The target is RNA polymerase sigma-70 region 4 domain-containing protein, from the Terrabacteria group.

Target sequence: MDVTRKRARAWLRMCSRIELDRAMEEARLTEQQREVIELMFTRGLSVVAIKLRCNMDESTVKRILARSYDKIYNVIM

Starting nanobody, numbered sequentially along its chain: QVQLVESGGGLVQAGGSLRLSCAASGRTDSLRAMGWFRQAPGKEREFVAAIILQIDFTYYADSVKGRFTISRDNAKNTVYLQMNSLKPEDTAVYYCAAGRPGMLRYSAASKYAYWGQGTQVTVSS

Structure prediction before any mutation:
């Protein structure tokens, strides 16, 4: 995972709920992207748990996360 | 509610170094980010560097990357800008800025709530 995605992930681990809501709105995350981000960063689910809960494969969860990180990075910088 | 005071500016020859300090006082426990901006005469204020306080991530303008380093002293509510390999084009008034919780876009001056009065840096050739 590249530097910008790692930075977005680190930010998501430490942000407040208000900051999270603003970032997801400004980044225009899709409903699916919002759901996966919330499951991981507010509910603490692993990629495996998310794939089972959302009935998708692991590679799909990882792609959703990666695109979400790119969008989030663009609005925090 | 928050006061920012810059220090460390001055006159230096090209290739030299300076270290700026920004001391924050008042209600500082809720600050989200601190940054440095600069403004040369006749130009718009431009981003130099920022640090996100809770995660210690730093960001730099391309024009200063590799030459300038932003850092902080958590115990004293102070951020620093170490400026090395200074060039005449670095001549400007340098401003410290601080942002409230909930801010995004850390390189955007309009997002910072608190500002110092600035310190002059002059780099002679």
């Amino acid at each position: 995972m590249d530097v910008t995605r790692k930075r977005a992930r680190a930010w998501l681990r430490m942000c407040s709920r208000i900051e999270l809501d603003r970032a997801m709105e400004e980044a225009r995350l899709t409903e699916q992207q919002r759901e996966v981000i919330e499951l991981m960063f507010t509910r603490g689910l692993s990629v495996v748990a998310i794939k089972l809960r959302c009935n998708m494969d692991e590679s799909t969860v990882k792609r959703i996360l990666a695109r979400s990180y790119d969008k989030i990075y663009n609005v925090i910088m | 509610q928050v006061q920012l005071v810059e220090s460390g500016g001055g006159l230096v020859q090209a290739g030299g170094s300076l270290r700026l300090s920004c001391a924050a006082s008042g209600r500082t426990d809720s600050l989200r980010a601190m940054g440095w901006f600069r403004q040369a005469p006749g130009k718009e204020r431009e981003f130099v560097a920022a640090i996100i306080l809770q995660i210690d991530f730093t960001y730099y303008a391309d024009s200063v990357k590799g030459r300038f380093t932003i850092s902080r002293d958590n115990a004293k509510n102070t951020v620093y800008l170490q400026m090395n390999s200074l060039k005449p084009e670095d001549t400007a008034v340098y401003y410290c800025a601080a942002g409230r919780p909930g801010m995004l876009r850390y390189s955007a001056a309009s997002k910072y709530a608190y500002w110092g009065q600035g310190t002059q840096v002059t780099v002679s050739s």

Nothing here is measured: every structure and every effect on binding is a model's prediction.

## Trial 1: Gly102 and Tyr106

With leucine in place of both Gly102 and Tyr106 in the binder's CDR3 loop, computed binding is far weaker, and no reliable pose emerges. Originally, the Gly102 backbone hydrogen-bonds to target Glu19 and Arg22. Tyr106 hydrogen-bonds to target Trp11, pairs backbones with Ile76, and packs against Ile76 and Met77. Either substitution could be responsible.

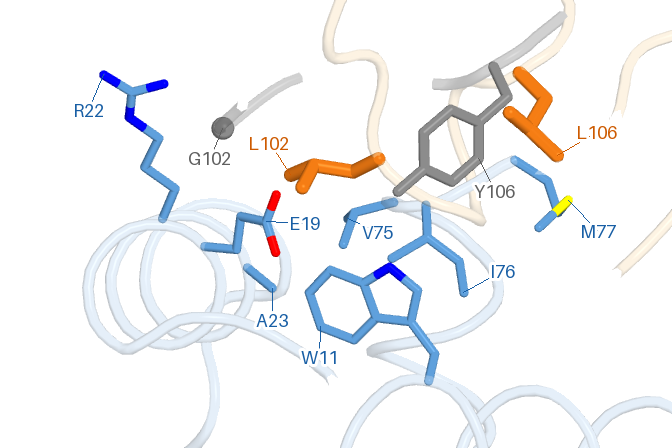
Leucines 102 and 106 overlaid on the earlier pose near target Trp11, Glu19 and Ile76, with old side chains gray, new ones orange and target residues blue. Each close-up shows one of several predicted models, with close polar atoms joined by dashes; only those that persist from model to model count as bonds in the text.

## Trial 2: Leu104

Benchmarked against the current lead, still the starting design, alanine in place of Leu104 ranks far lower for predicted binding. This CDR3 leucine nestles against target Trp11, Arg22, Ala23 and Glu26. The variant has no dependable pose, but alanine's methyl group is probably too small to fill that space.

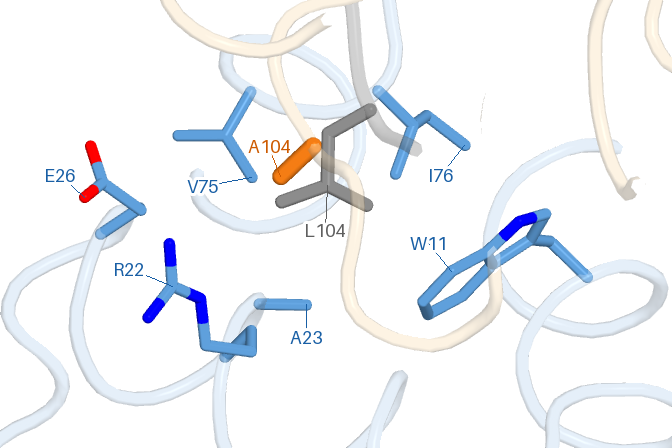
Alanine replacing Leu104, with target Trp11, Arg22, Ala23 and Glu26.

## Trial 3: Gly102

Putting histidine in place of Gly102 should leave binding about the same. The backbone bonds to target Glu19 and Arg22 survive, while histidine hydrogen-bonds to Ser16 and touches Ile18 and Glu19. Binder Ser107 also gains packing against target Met77. There is evidently room here, but the added contacts bring no clear gain, and glycine stays.

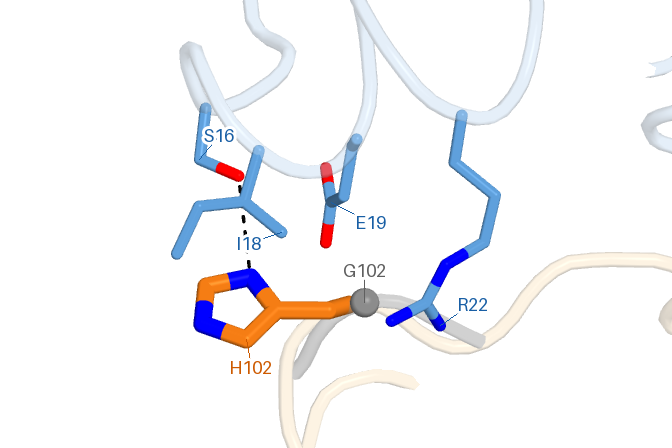
Histidine replacing Gly102, with target Ser16, Ile18, Glu19 and Arg22.

## Trial 4: Arg105

For glycine in place of Arg105, the calculation gives much weaker binding and no trustworthy pose. This CDR3 arginine forms a salt bridge with target Glu26, rests on Val75, and pairs backbones with Val75 and Ile76. Glycine removes the side-chain contacts and may also loosen the paired backbone.

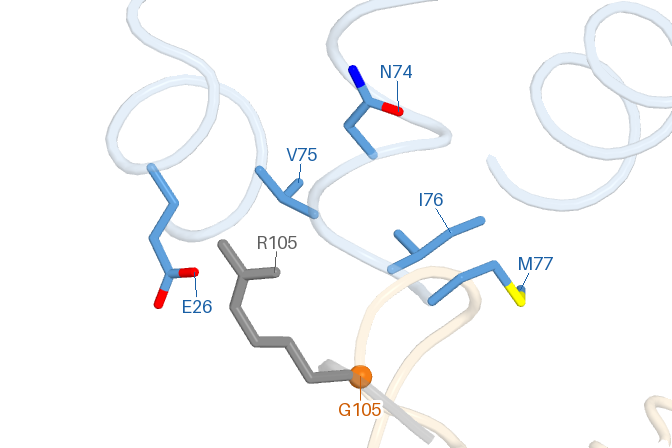
Glycine 105 overlaid on the earlier pose, with target Glu26, Val75 and Ile76.

## Trial 5: Arg32 and Tyr106

The variant with histidine in place of Arg32 and phenylalanine in place of Tyr106 ranks far below the current lead for predicted binding. Arg32, in CDR1, makes a salt bridge with target Glu19 that a shorter, mostly neutral histidine would struggle to keep. Phenylalanine lacks tyrosine's hydrogen-bonding hydroxyl. The pose is uncertain, and this trial cannot separate the effects.

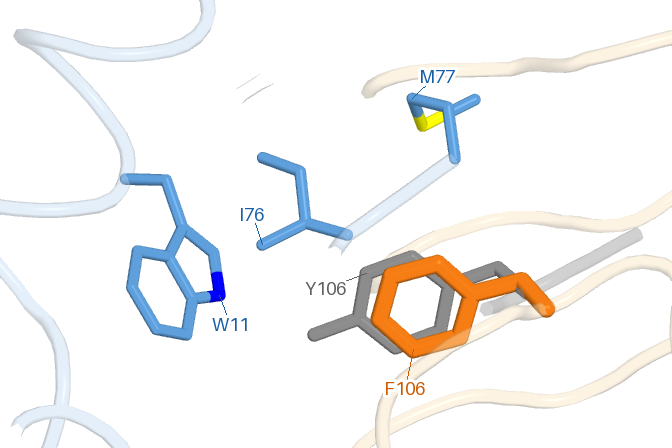
Phenylalanine replacing Tyr106, with target Trp11, Ile76 and Met77.

## Trial 6: Phe57 and Leu104

Tyrosine in place of Phe57, together with lysine in place of Leu104, should weaken binding sharply. Phe57, in CDR2, lies against target Arg7 and Ala10. No convincing pose results. Lysine may be costly because it brings a charge into the leucine's niche beside target Trp11 and Arg22, though the tyrosine could contribute.

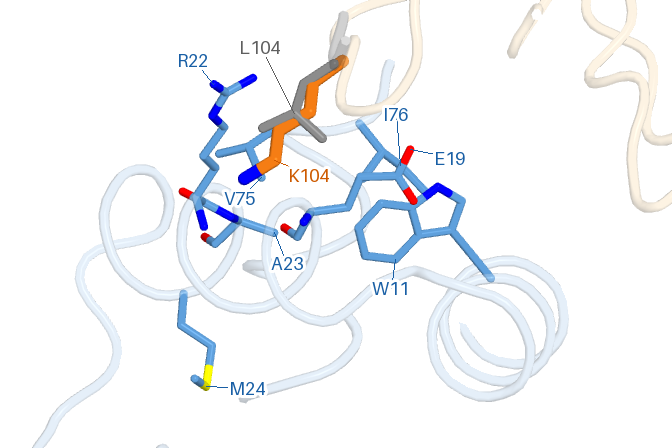
Lysine 104 overlaid on the earlier pose, with target Trp11, Arg22 and Ala23.

## Trial 7: Tyr106 and Ser107

Computed binding with histidine in place of Tyr106 and asparagine in place of Ser107 is far weaker, with no settled pose. Ser107 normally hydrogen-bonds to the backbone of target Met77. Both newcomers can form hydrogen bonds, but perhaps not at the distances that tyrosine and serine span.

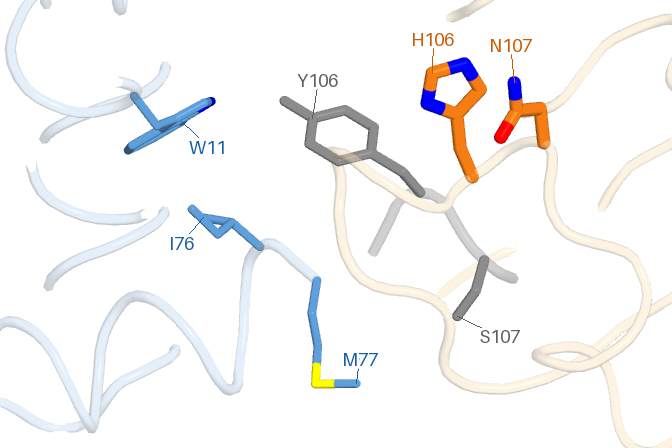
Histidine 106 and asparagine 107, with target Trp11, Ile76 and Met77.

## Trial 8: Leu104 and Arg105

Set against the current lead, lysine in place of Leu104 with tyrosine in place of Arg105 ranks much lower for predicted binding. The pair alters both the packing against target Trp11 and the partner of Glu26, and the model cannot place it reliably. Lysine again accompanies a large drop, so tyrosine's own effect is unclear.

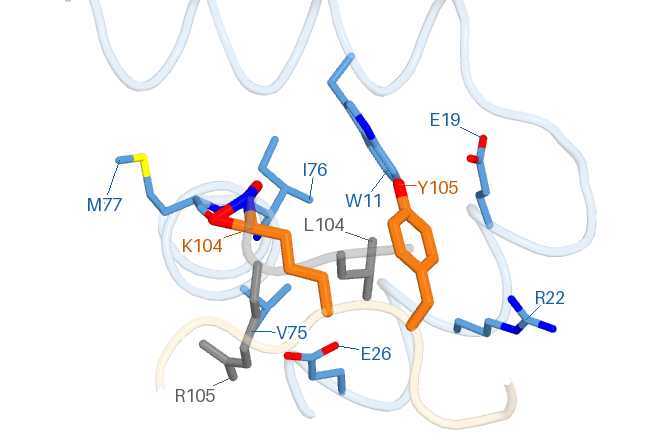
Lysine 104 and tyrosine 105, with target Trp11, Arg22, Glu26 and Val75.

## Trial 9: Leu104

Introducing tryptophan in place of Leu104 should make binding weaker, though less drastically than alanine does. The pose is again doubtful. Tryptophan keeps the hydrophobic character, but its broad ring probably fits poorly between target Trp11, Arg22, Ala23 and Glu26.

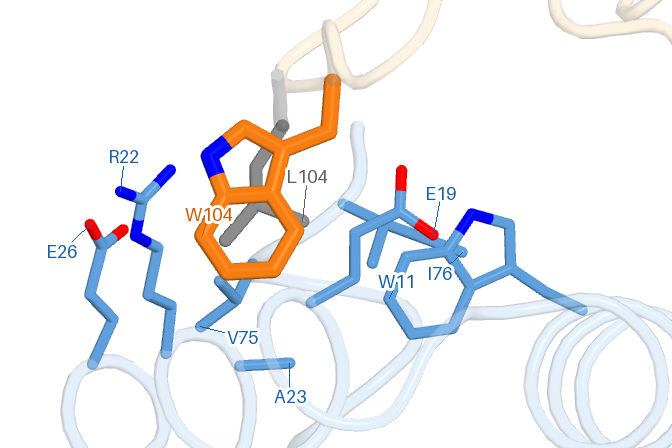
Tryptophan replacing Leu104, with target Trp11, Arg22, Ala23 and Glu26.

## Trial 10: Arg105

Aspartate in place of Arg105 yields far weaker computed binding and no credible pose. Where arginine complements target Glu26, aspartate would probably repel it, while offering Val75 little surface to pack against.

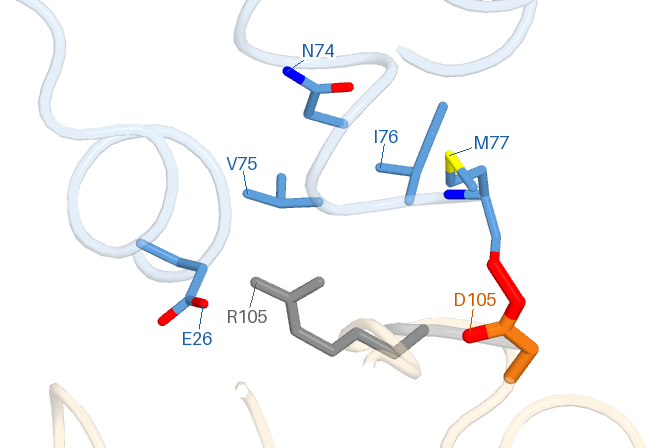
Aspartate replacing Arg105, with target Glu26, Val75 and Ile76.

## Trial 11: Phe57 and Tyr106

With tyrosine in place of Phe57 and serine in place of Tyr106, the variant falls far behind the current lead in predicted binding. Its pose is unresolved. Serine discards the ring that covers target Ile76 and Met77, a plausible cost, but the added hydroxyl near Arg7 and Ala10 cannot be judged separately.

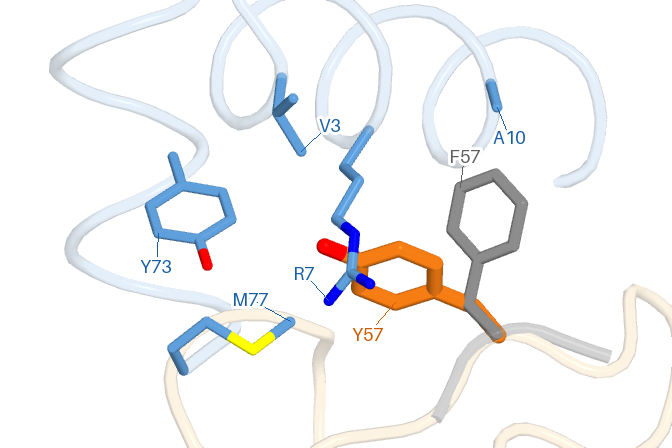
Tyrosine 57 overlaid on the earlier pose, with target Arg7 and Ala10.

## Trial 12: Tyr106 and Ser107

Adding glutamate in place of Tyr106 and tryptophan in place of Ser107 should make binding much weaker. No firm pose is found. Glutamate would put a charge against hydrophobic target Ile76 and Met77, and tryptophan would replace a small hydrogen-bonding group with bulk. Either could disrupt the fit.

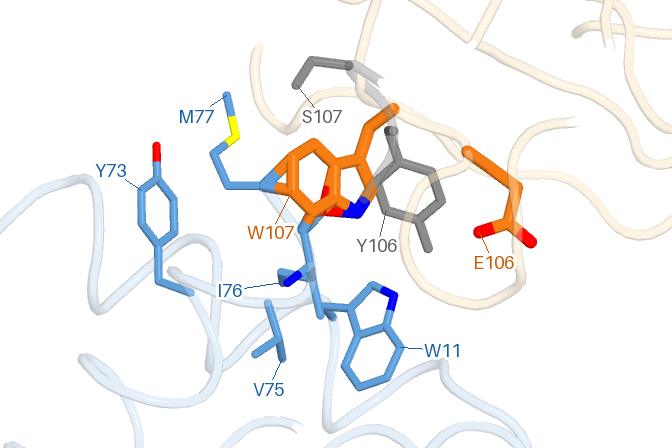
Glutamate 106 and tryptophan 107, with target Trp11, Ile76 and Met77.

## Trial 13: Arg32

For histidine in place of Arg32 alone, computed binding is far weaker, without a reliable pose. Losing the salt bridge to target Glu19 is the likely cause. This substitution could account for trial 5 by itself, leaving the effect of phenylalanine at binder position 106 unknown.

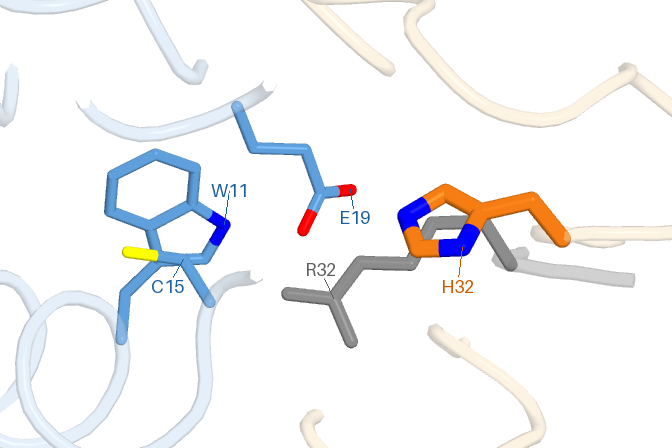
Histidine replacing Arg32, with target Trp11, Cys15 and Glu19.

## Trial 14: Tyr59

Compared with the current lead, phenylalanine in place of Tyr59 ranks higher for predicted binding. This CDR2 ring trades contact with target Arg7 for Ile76 while keeping Met77, and binder Phe57 gains packing against target Trp11 and Met14. Hydrogen bonds from binder Gly102 to target Glu19 and from binder Tyr106 to target Trp11 disappear.

Removing the hydroxyl seems to let CDR2 settle onto more hydrophobic surface, outweighing those losses. This variant becomes the current lead.

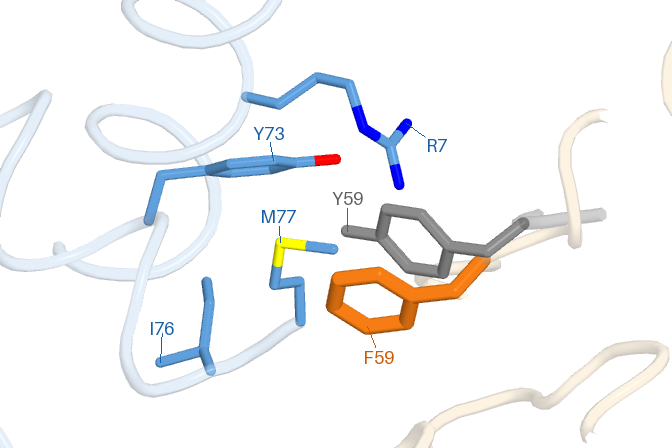
Phenylalanine replacing Tyr59, with target Arg7, Ile76 and Met77.

## Trial 15: Thr58

Using methionine in place of Thr58 should make little difference to binding. Both residues hydrogen-bond to target Arg7 through their backbone, which probably explains why the side chain matters little at this CDR2 position. Threonine stays.

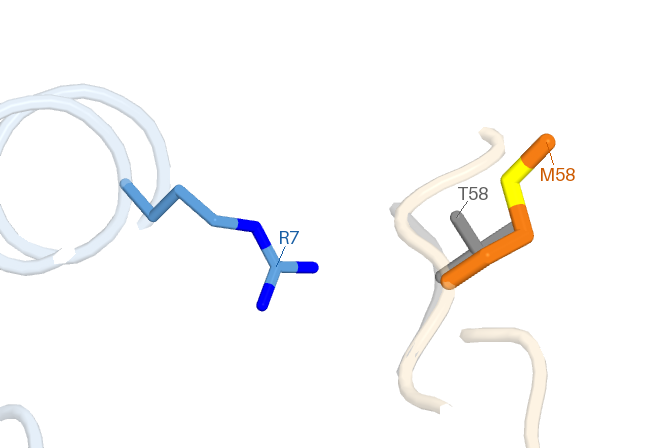
Methionine replacing Thr58, with target Arg7.

## Trial 16: Arg32

With glutamate in place of Arg32, computed binding is much weaker. The salt bridge gives way to a negative charge close to target Glu19. Together with the histidine result, this suggests that the position needs a long, positive side chain.

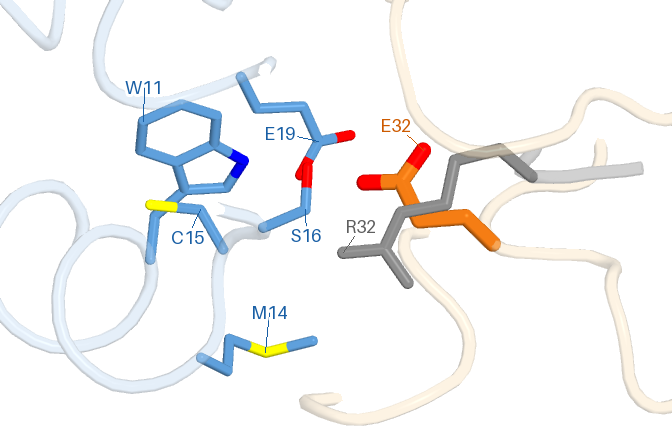
Glutamate replacing Arg32, with target Trp11, Met14 and Glu19.

## Trial 17: Ile55 and Arg105

The variant carrying valine in place of Ile55 and tyrosine in place of Arg105 outranks the current lead for predicted binding. Valine, in CDR2, keeps isoleucine's contact with target Met14. Tyrosine exchanges the Glu26 salt bridge for a hydrogen bond, packs against Glu26 and Val75, and preserves the backbone pairing. Binder Leu104 now also reaches target Val75, and binder Tyr106 regains its bond to target Trp11.

Neither substitution is tested alone, so the credit cannot be divided, but position 105 evidently can do without a positive charge. Both carry forward into the current lead.

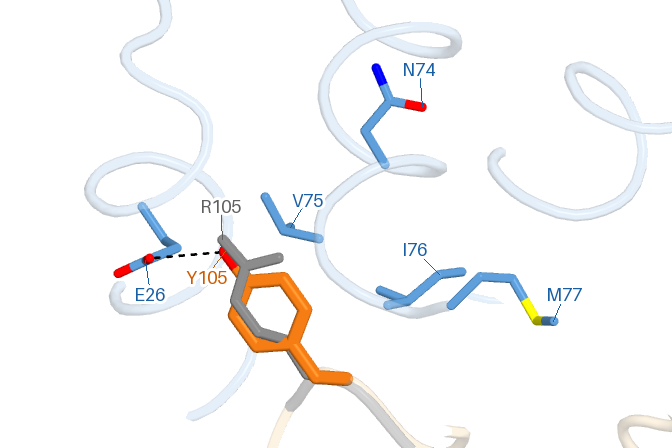
Tyrosine replacing Arg105, with target Glu26, Val75 and Ile76.

## Trial 18: Phe57 and Tyr105

Valine in place of Phe57, combined with glutamate in place of Tyr105, should weaken binding greatly. The pose is unreliable. Valine is probably too small to span target Arg7, Ala10, Trp11 and Met14, while glutamate would face the like charge of Glu26. Their separate costs are unknown.

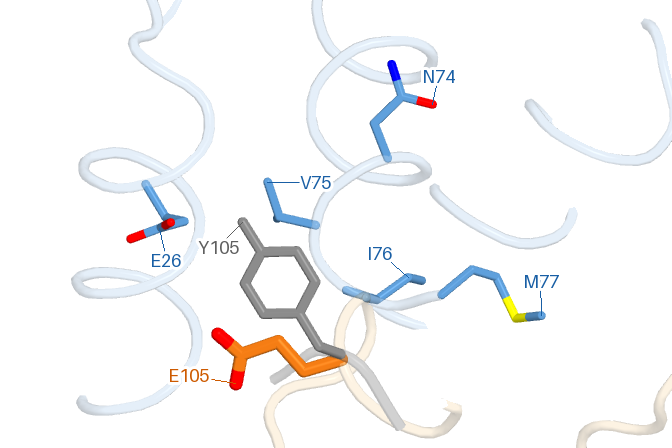
Glutamate 105 overlaid on the earlier pose, with target Glu26, Val75 and Ile76.

## What this target wants

The best design comes from trial 17 and carries Val55, Phe59 and Tyr105. Its predicted binding is far better than the starting nanobody's, and its interface is modelled with confidence.

Final sequence: QVQLVESGGGLVQAGGSLRLSCAASGRTDSLRAMGWFRQAPGKEREFVAAIILQVDFTFYADSVKGRFTISRDNAKNTVYLQMNSLKPEDTAVYYCAAGRPGMLYYSAASKYAYWGQGTQVTVSS

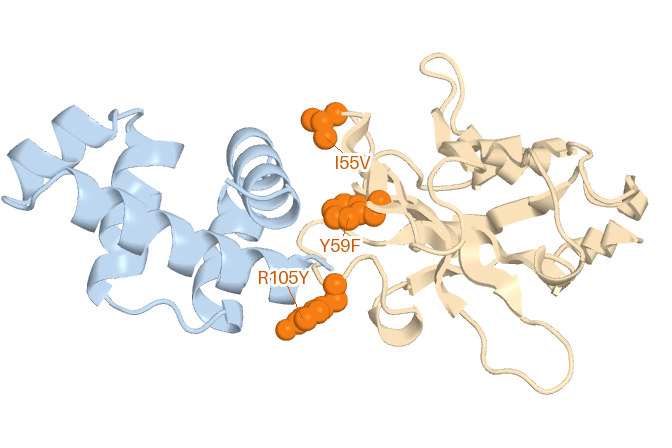
The whole final complex, with the target pale blue, the binder pale orange and side chains that differ from the start as orange spheres.

In CDR3, the predictions favor a medium-sized hydrophobic residue at 104, with leucine beating both alanine and tryptophan beside target Trp11. Position 105 suits tyrosine or arginine, which can bond to target Glu26 and cover Val75 while the backbone pairs with Val75 and Ile76. Tyr106 and Ser107, against the target's C-terminal residues, are worth keeping, although they are only ever changed alongside another substitution.

Elsewhere, the predictions favor arginine at binder position 32, opposite target Glu19, and a hydrophobic CDR2: Val55 on Met14, Phe57 across the helix from Arg7 to Met14, and Phe59 on Ile76 and Met77. Binder positions 58 and 102 bond through their backbones and tolerate methionine and histidine, respectively, without clear benefit.

The predictions argue against acidic residues facing target Glu19 or Glu26, histidine at binder position 32 and glycine at 105. Lysine at 104 is also suspect, though it appears only in combination.